# Side-Chain Swaps in a Helical Minibinder for a Bacterial HEPN Domain-Containing Protein

The target is a HEPN domain-containing protein from bacteria.

Target sequence: MNSEPNINSVLRKAKYKLKTAHIDFENGQYDDAVSRAYYAVYHAMTAALLFKGQVYSSHARTIGAFNRDLIKSGVFPKNFTRMIHDLFDDRQLGDYDVDMSFEREIAEKNIKNAEMILSAVEKYLFG

Starting minibinder, the first reference: SEELRRIRRGYRPEFSELLDEYFAALDADDEDRIDDLEDRLDEVGAIFDELAELIAAADAEEAAQ

This is the structural model for those sequences.
Amino acid sequence: MNSEPNINSVLRKAKYKLKTAHIDFENGQYDDAVSRAYYAVYHAMTAALLFKGQVYSSHARTIGAFNRDLIKSGVFPKNFTRMIHDLFDDRQLGDYDVDMSFEREIAEKNIKNAEMILSAVEKYLFG
Amino acid sequence: SEELRRIRRGYRPEFSELLDEYFAALDADDEDRIDDLEDRLDEVGAIFDELAELIAAADAEEAAQ
Repeated sequence: MNSEPNINSVLRKAKYKLKTAHIDFENGQYDDAVSRAYYAVYHAMTAALLFKGQVYSSHARTIGAFNRDLIKSGVFPKNFTRMIHDLFDDRQLGDYDVDMSFEREIAEKNIKNAEMILSAVEKYLFG
Repeated sequence: SEELRRIRRGYRPEFSELLDEYFAALDADDEDRIDDLEDRLDEVGAIFDELAELIAAADAEEAAQ
């Protein structure tokens, strides 16, 4: 049911999204960077849930299941809940009425948090 | 596409409020409220995503002129 090639493909997507988020950040494209950082986390959550044999049709339901089954259960640190909240809320950063230095700060924080979540999911799947 | 961006900004407070309520419901393990808020987040999120597509199309058309 949970084939390793399928989970690996989803996790590879997550890593690629994170790589391109870093490139966007280096190019000063903070809106794009934050959006791609979120999608990296979304794919990481999907991979972890797929490992448990779960698939969901929406972003919110995926987040809800990840929180319930993998954060509240103690598999991942409790503070991941707030990180995912911020990543999901900030995914369209261009809607904020903030200056460029604050956009950079948000993008940098969200990329760092996405790296932490992706790394933890990878250890869960293969560690 | 400035008008479309204003419309999108108008939806942002509703989305952020729903998201805050959703994470509070997750923390409280309130299953009925979680299910309701997921439906509402999907509805508002779809509007948000559609506006993003319209803005991208408008920006591309403006750049081509």

Every structure and every outcome below is computed; no affinity has been measured, so each statement about binding is a prediction.

## 1. R9->M

The R9->M mutant ranks lower than the reference, which stays unchanged. R9 sits near the start of the binder's helix 1, where it only grazes the target's D95. With methionine there, the model no longer settles on a reliable placement, so no new contact can be read. A likely reason is charge: arginine is positive and suits an acidic neighbour such as D95, while methionine is neutral.

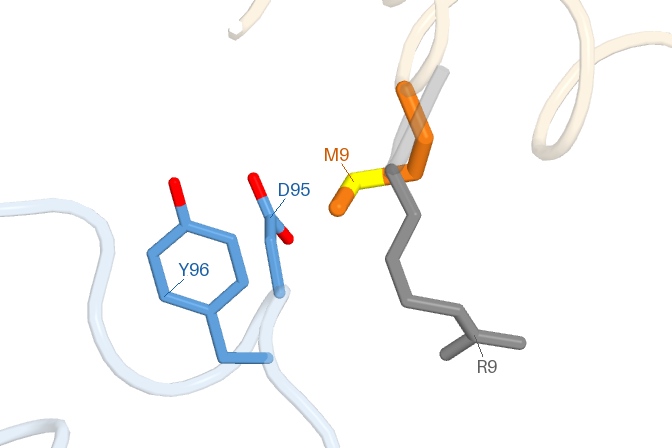
Close-up of the binder's R9->M swap near the target's D95 and Y96, with the old side chain in gray, the new one in orange and the target's residues in blue. Here and below, any dashes link polar atoms that lie close in one sampled model; the discussion ignores those that don't recur across predictions.

## 2. S16->H, D20->Q and D49->L

This triple mutant is expected to hurt binding badly, and none of its swaps is kept. In the reference, S16 and D20 lie on the target-facing side of helix 1, hydrogen-bonding to the target's D89 and H85 respectively. D49, on helix 2, forms a salt bridge with the target's R91. The mutant has no dependable modelled pose. Leucine cannot pair with the positive charge of R91, which may contribute, but the three swaps came together and their effects cannot be separated.

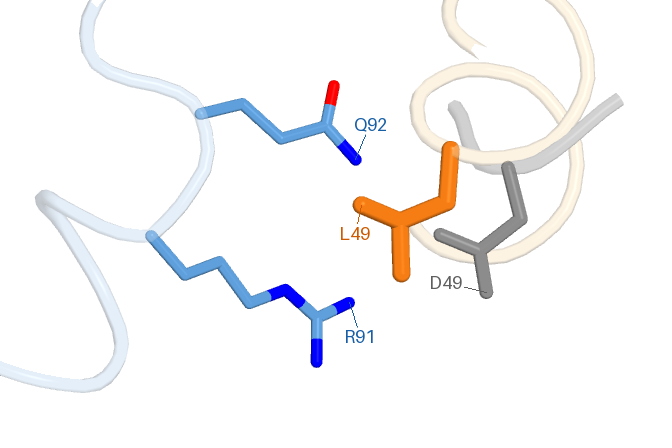
Close-up of the binder's D49->L swap, with the mutant laid onto the earlier design's pose, beside the target's R91 and Q92.

## 3. F23->V

With F23->V, the modelled interaction gets weaker, and F23 remains in the reference. This phenylalanine is in the middle of helix 1, where it packs against the target's I63, T81, I84 and H85. The valine version gives no trustworthy pose. Valine is smaller and lacks the aromatic ring, so it probably fills less of the space among these four residues.

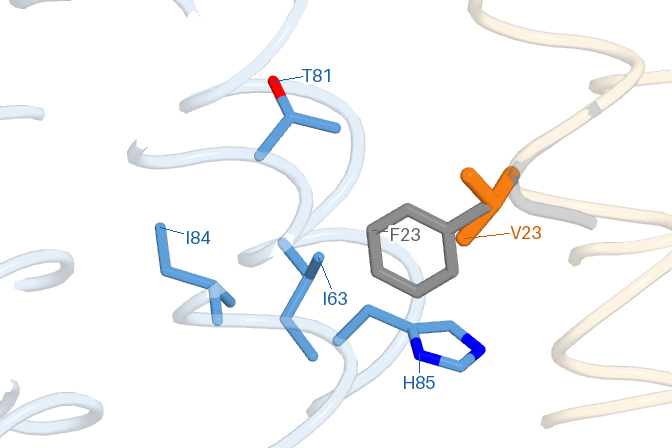
Close-up of the binder's F23->V swap among the target's I63, T81, I84 and H85.

## 4. D35->A

The D35->A mutant ranks level with the reference, and the swap is not carried forward. D35 is at the start of helix 2 and forms a salt bridge with the target's R61. Alanine has no charge to offer, and position 35 loses its steady contact. The small effect may reflect overlap: the binder's E38 and D39 also form salt bridges with R61 in the reference, so one acid fewer need not leave that arginine unpaired.

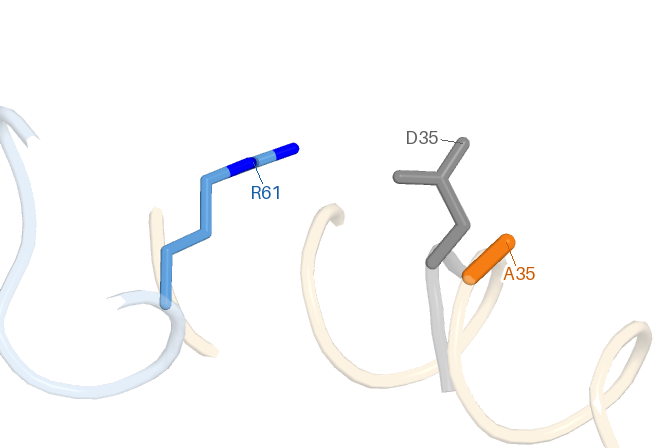
Close-up of the binder's D35->A swap near the target's R61.

## 5. F48->K and D49->I

This pair of swaps on helix 2 is expected to hurt, and the reference keeps both original residues. F48 lightly touches the target's Q92 and D95, while its neighbour D49 forms a salt bridge with R91. The double mutant is not placed with confidence. One plausible contribution is the loss of D49's negative charge opposite R91, since isoleucine cannot replace it. The separate effect of F48->K is unknown.

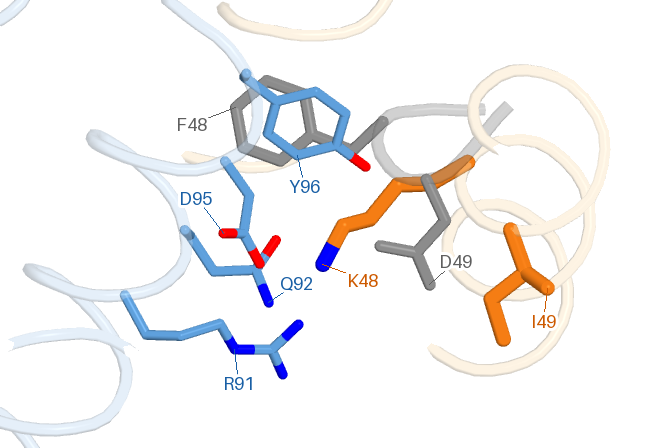
Close-up of the binder's F48->K and D49->I swaps near the target's R91, Q92, D95 and Y96.

## 6. R12->I, F23->A and F48->K

The triple mutant ranks far lower, so the reference stands. R12, on helix 1, is richly connected: its side chain hydrogen-bonds to the backbone of the target's D89 and Q92 and to Y96, forms a salt bridge with D89, and packs on Y96. F23 packs on I63, T81, I84 and H85, and F48 makes only light contact. No reliable pose emerges for the mutant. Isoleucine can neither carry R12's charge nor form its hydrogen bonds, and alanine is much smaller than phenylalanine. Either loss could matter, and the test does not divide the damage.

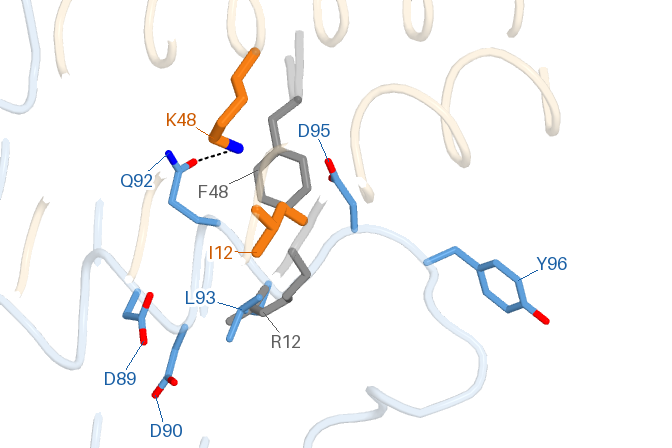
Close-up of the binder's R12->I and F48->K swaps near the target's D89, D90, Q92, L93, D95 and Y96.

## 7. D20->N, Y22->W and F23->E

These three neighbouring swaps on helix 1 weaken the modelled interaction, and none is adopted. In the reference, D20 hydrogen-bonds to the target's H85, Y22 both packs on A60 and hydrogen-bonds to its backbone, and F23 packs on I63, T81, I84 and H85. The mutant's position on the target is uncertain. F23->E puts a negative charge where a greasy aromatic ring had packed, a probable handicap, although the other two swaps may also contribute.

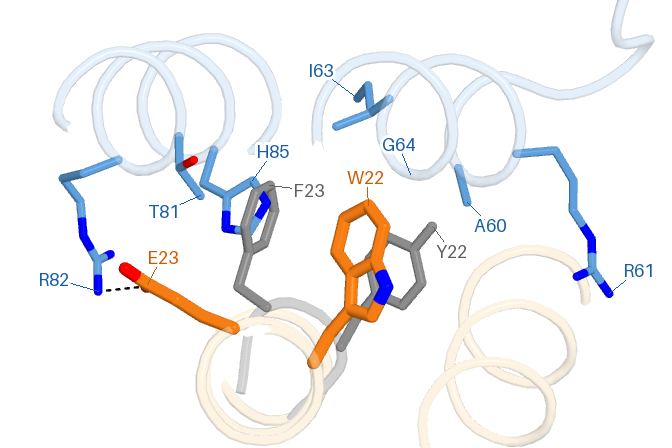
Close-up of the binder's Y22->W and F23->E swaps near the target's A60, R61, I63, G64, T81, R82 and H85.

## 8. E38->V

The E38->V mutant ranks higher and becomes the new reference, so V38 is carried forward. E38, on helix 2, packs on the target's A60 and R61 and forms a salt bridge with R61. V38 keeps the packing on both residues but gives up the salt bridge. The contacts alone do not explain why this should help; they show only that a small greasy side chain can also sit against A60 and R61.

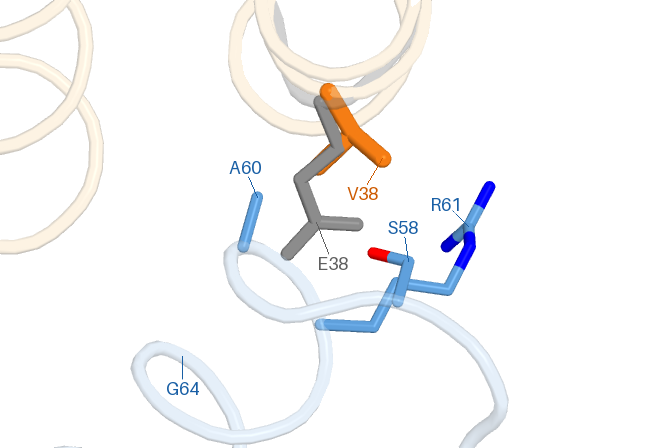
Close-up of the binder's E38->V swap near the target's S58, A60, R61 and G64.

## 9. Y22->H and D59->E

Tested on the V38 reference, this double mutant is expected to hurt severely, and neither swap is retained. Y22 packs on the target's A60 and hydrogen-bonds to its backbone. D59, late in helix 2, has no steady target contact, and glutamate preserves its negative charge. The model finds no convincing placement for the pair. Histidine is smaller than tyrosine and may not hold the A60 contacts, but Y22->H was not tested alone.

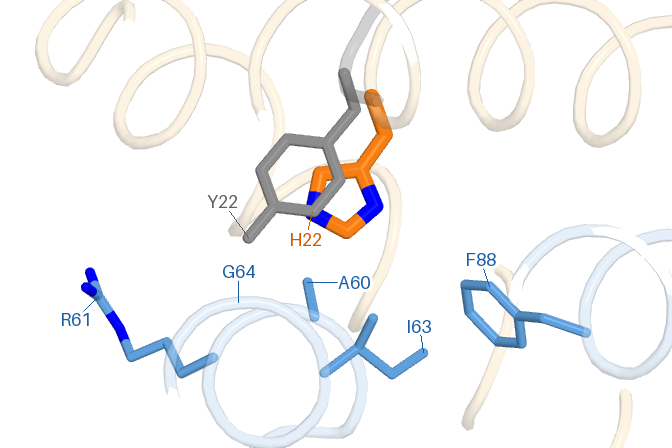
Close-up of the binder's Y22->H swap near the target's A60, R61, I63, G64 and F88.

## 10. F23->I

On the same V38 reference, F23->I ranks far lower and is rejected. F23 packs on the target's I63, T81, I84 and H85; with isoleucine in its place, the pose becomes unreliable. Isoleucine is greasy but smaller than phenylalanine and not aromatic, so it may fill this site poorly while Y22 and V38 are its companions.

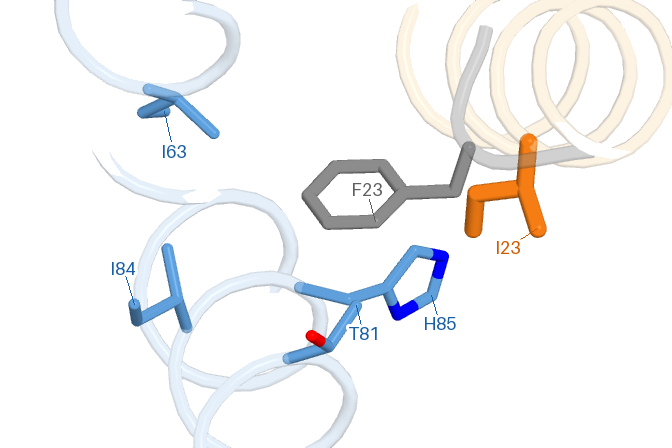
Close-up of the binder's F23->I swap, with the mutant laid onto the earlier design's pose, among the target's I63, T81, I84 and H85.

## 11. Y22->H, F23->I and V38->E

This triple mutant gives a stronger modelled interaction and becomes the reference. It carries H22 and I23 forward and restores the original E38. H22 leaves A60 and instead packs on and hydrogen-bonds to the target's H85. I23 packs on T81, R82 and H85. E38 packs on A60 and R61 and forms salt bridges with R61 and R68.

Elsewhere, D20 exchanges its hydrogen bond with H85 for a salt bridge with R82, and R9 gains packing on Y96. R8 stops packing on D95, and L26 stops packing on G64. The regained negative charge of E38 suits the positive R61 and R68, but the improvement belongs to the combination; no single swap can claim it.

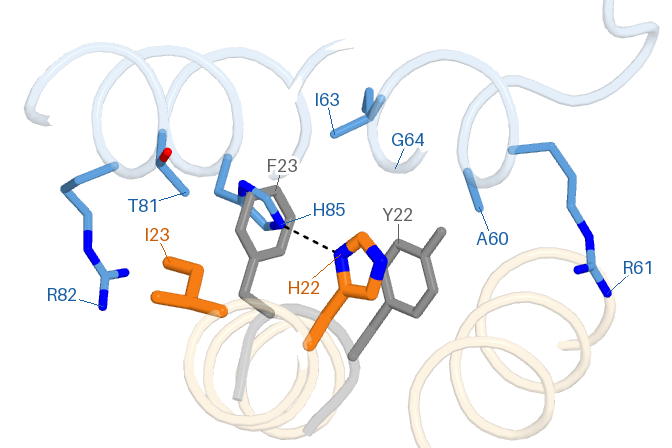
Close-up of the binder's Y22->H and F23->I swaps near the target's A60, R61, I63, G64, T81, R82 and H85.

## 12. E2->R and L41->H

The double mutant is expected to hurt markedly, and E2 and L41 stay. E2, at the beginning of helix 1, just brushes the target's Y96. L41, on helix 2, packs on A60. After the swaps, the modelled pose cannot be trusted. Histidine is more polar than leucine and may suit the contact with A60 less well, though E2->R could share the blame.

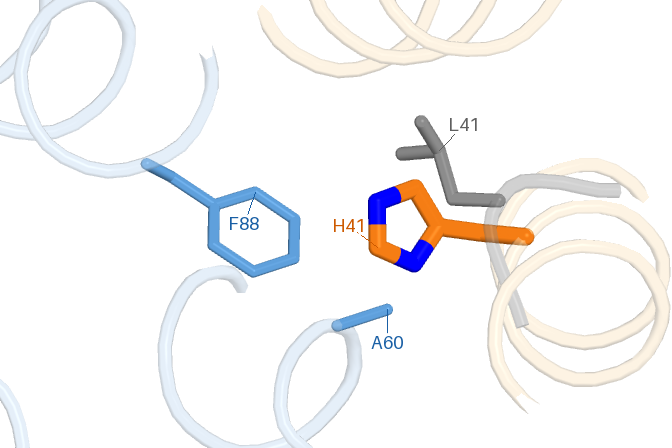
Close-up of the binder's L41->H swap near the target's A60 and F88.

## 13. G45->T and E50->R

This helix 2 double mutant ranks higher, and both swaps enter the reference. G45 barely reaches the target's R91; T45 lightly touches H59, F88 and R91. Position 50 has no steady target contact before or after its swap. R8 also regains its packing on D95. Threonine offers a side chain where glycine has none, which may help fill the gap, but these light contacts explain the gain only in part, and the share due to R50 is unresolved.

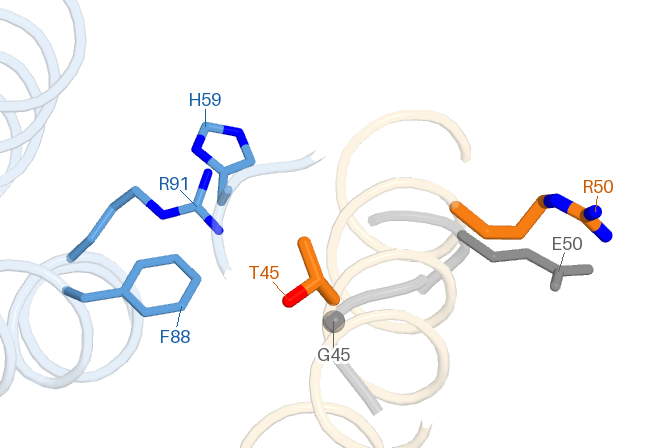
Close-up of the binder's G45->T and E50->R swaps near the target's H59, F88 and R91.

## 14. F15->M

F15->M weakens the modelled interaction, leaving the reference as it was. F15, on helix 1, packs on the target's F88 and D89. M15 still packs on F88 but loses D89. Methionine is greasy but has no aromatic ring, so it is probably a poorer partner for F88.

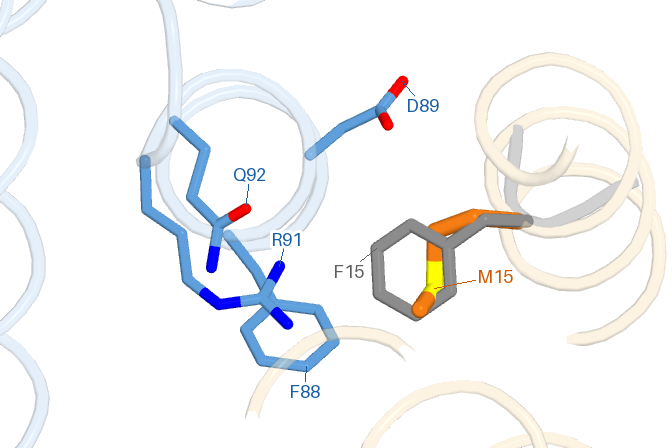
Close-up of the binder's F15->M swap near the target's F88, D89, R91 and Q92.

## 15. R8->Y

The R8->Y mutant ranks lower, and R8 is retained. R8, near the start of helix 1, packs on the target's D95 and forms a salt bridge with it. Y8 turns to other partners, packing on L93 and Y96 and hydrogen-bonding to the backbone of Q92 and L93. A52 gains packing on Y96, while R12 loses its packing on D89 and its salt bridge with D90. The new contacts apparently do not repay the lost charge pairing with the acidic residues.

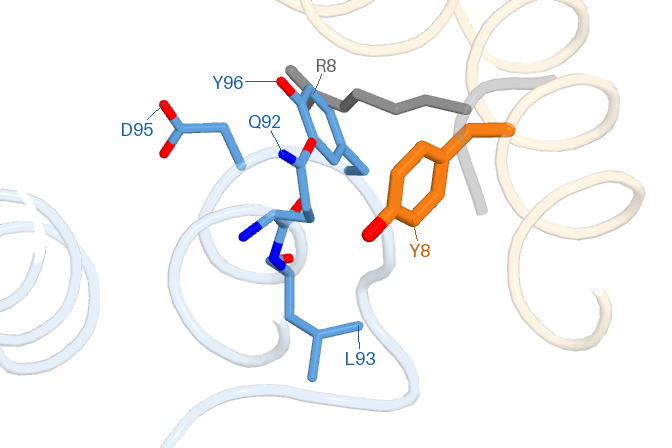
Close-up of the binder's R8->Y swap near the target's Q92, L93, D95 and Y96.

## 16. R5->K, R12->Q and F48->L

Together these swaps are expected to hurt, and all three are discarded. R5 only grazes the target's Y96, and K5 has no steady contact. R12 packs on D89 and Y96, hydrogen-bonds to the backbone of D89, and forms salt bridges with D89 and D90; Q12 merely packs on L93. L48 packs on Q92, as F48 did, and L26 gains packing on R68. The neutral Q12 cannot form R12's salt bridges, a likely but unisolated part of the loss.

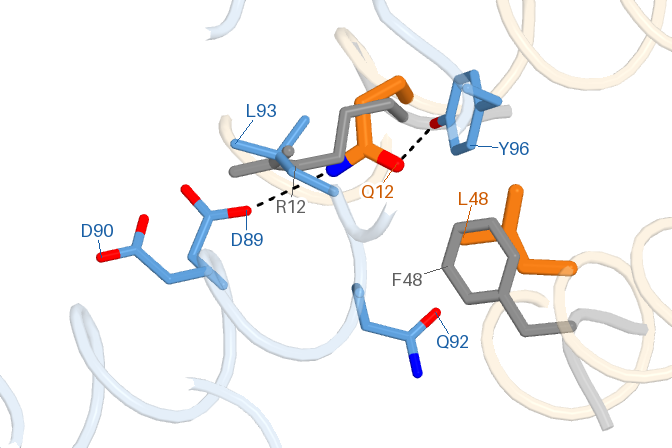
Close-up of the binder's R12->Q and F48->L swaps near the target's D89, D90, Q92, L93 and Y96.

## 17. S16->Y and F48->Q

This double mutant ranks about equal to the reference, and neither swap is taken up. S16 hydrogen-bonds to the target's D89, which Y16 only skims. F48 packs on Q92, whereas Q48 hydrogen-bonds to it. R8 gains a hydrogen bond to the backbone of Q92, and D49 gains one to Q92. R12, however, loses its packing on D89, its hydrogen bond to that residue's backbone and its salt bridge with D90. These gains and losses may roughly cancel.

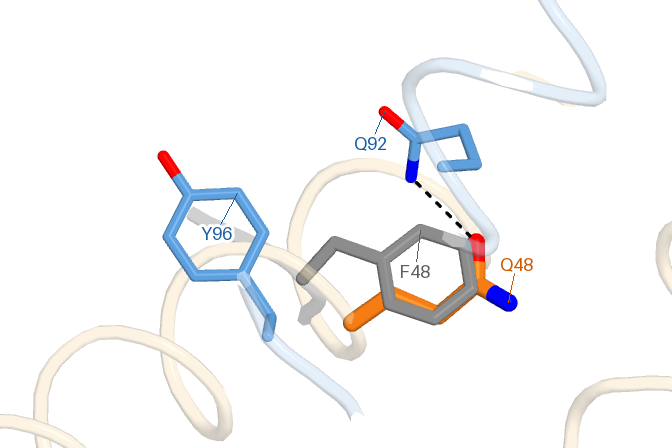
Close-up of the binder's F48->Q swap near the target's Q92 and Y96.

## The best design and what the target wants

The overall best is the mutant from section 13. It differs from the starting design by Y22->H, F23->I, G45->T and E50->R, and is predicted to bind far better.

Final design: SEELRRIRRGYRPEFSELLDEHIAALDADDEDRIDDLEDRLDEVTAIFDRLAELIAAADAEEAAQ

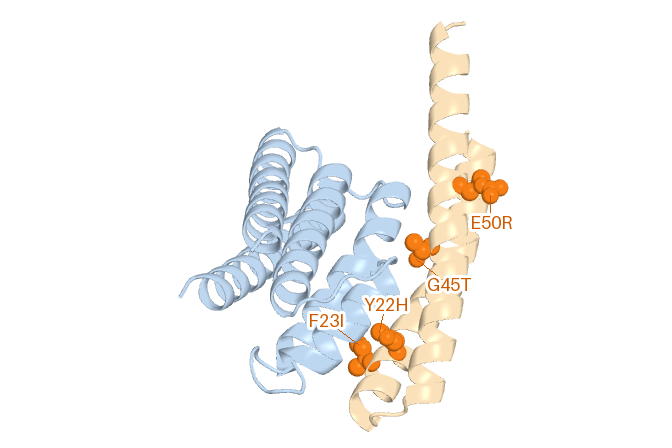
The whole final complex, with the target in pale blue, the binder in pale orange, and the side chains that differ from the start shown as orange spheres.

The predictions favor positive side chains at the start of helix 1, facing the target's acidic D89, D90 and D95. R8 and R9 each rank lower when replaced alone, by tyrosine and methionine respectively. Both mutants that lose R12 also fall, though always alongside other swaps. Keep arginine at these positions, and avoid neutral replacements.

Further along helix 1, position 15 favors an aromatic side chain against F88. Position 23 needs a greasy one, but its best choice depends on its surroundings: valine alone and isoleucine alone both fail, yet isoleucine succeeds alongside H22 and E38. Alanine and glutamate at 23 appear only in losing combinations. H22 likewise succeeds in one combination and fails in another, so positions 22 and 23 are best chosen together. D20 pairs with R82 in the final design, which favors keeping its acid.

On helix 2, acids suit the target's R61, but no single one is clearly essential: D35 can become alanine at little cost, and position 38 has worked as both valine and glutamate. L41 offers a greasy contact to A60, and histidine there is a doubtful choice. T45 is worth keeping together with R50, although their separate value is unknown.

Position 48 is less settled. Phenylalanine packs on Q92, glutamine is tolerated alongside S16->Y, and lysine appears only in mutants that rank lower. The broad advice is to match charge at the acidic and basic patches, keep greasy bulk between them, and retest neighbouring swaps together.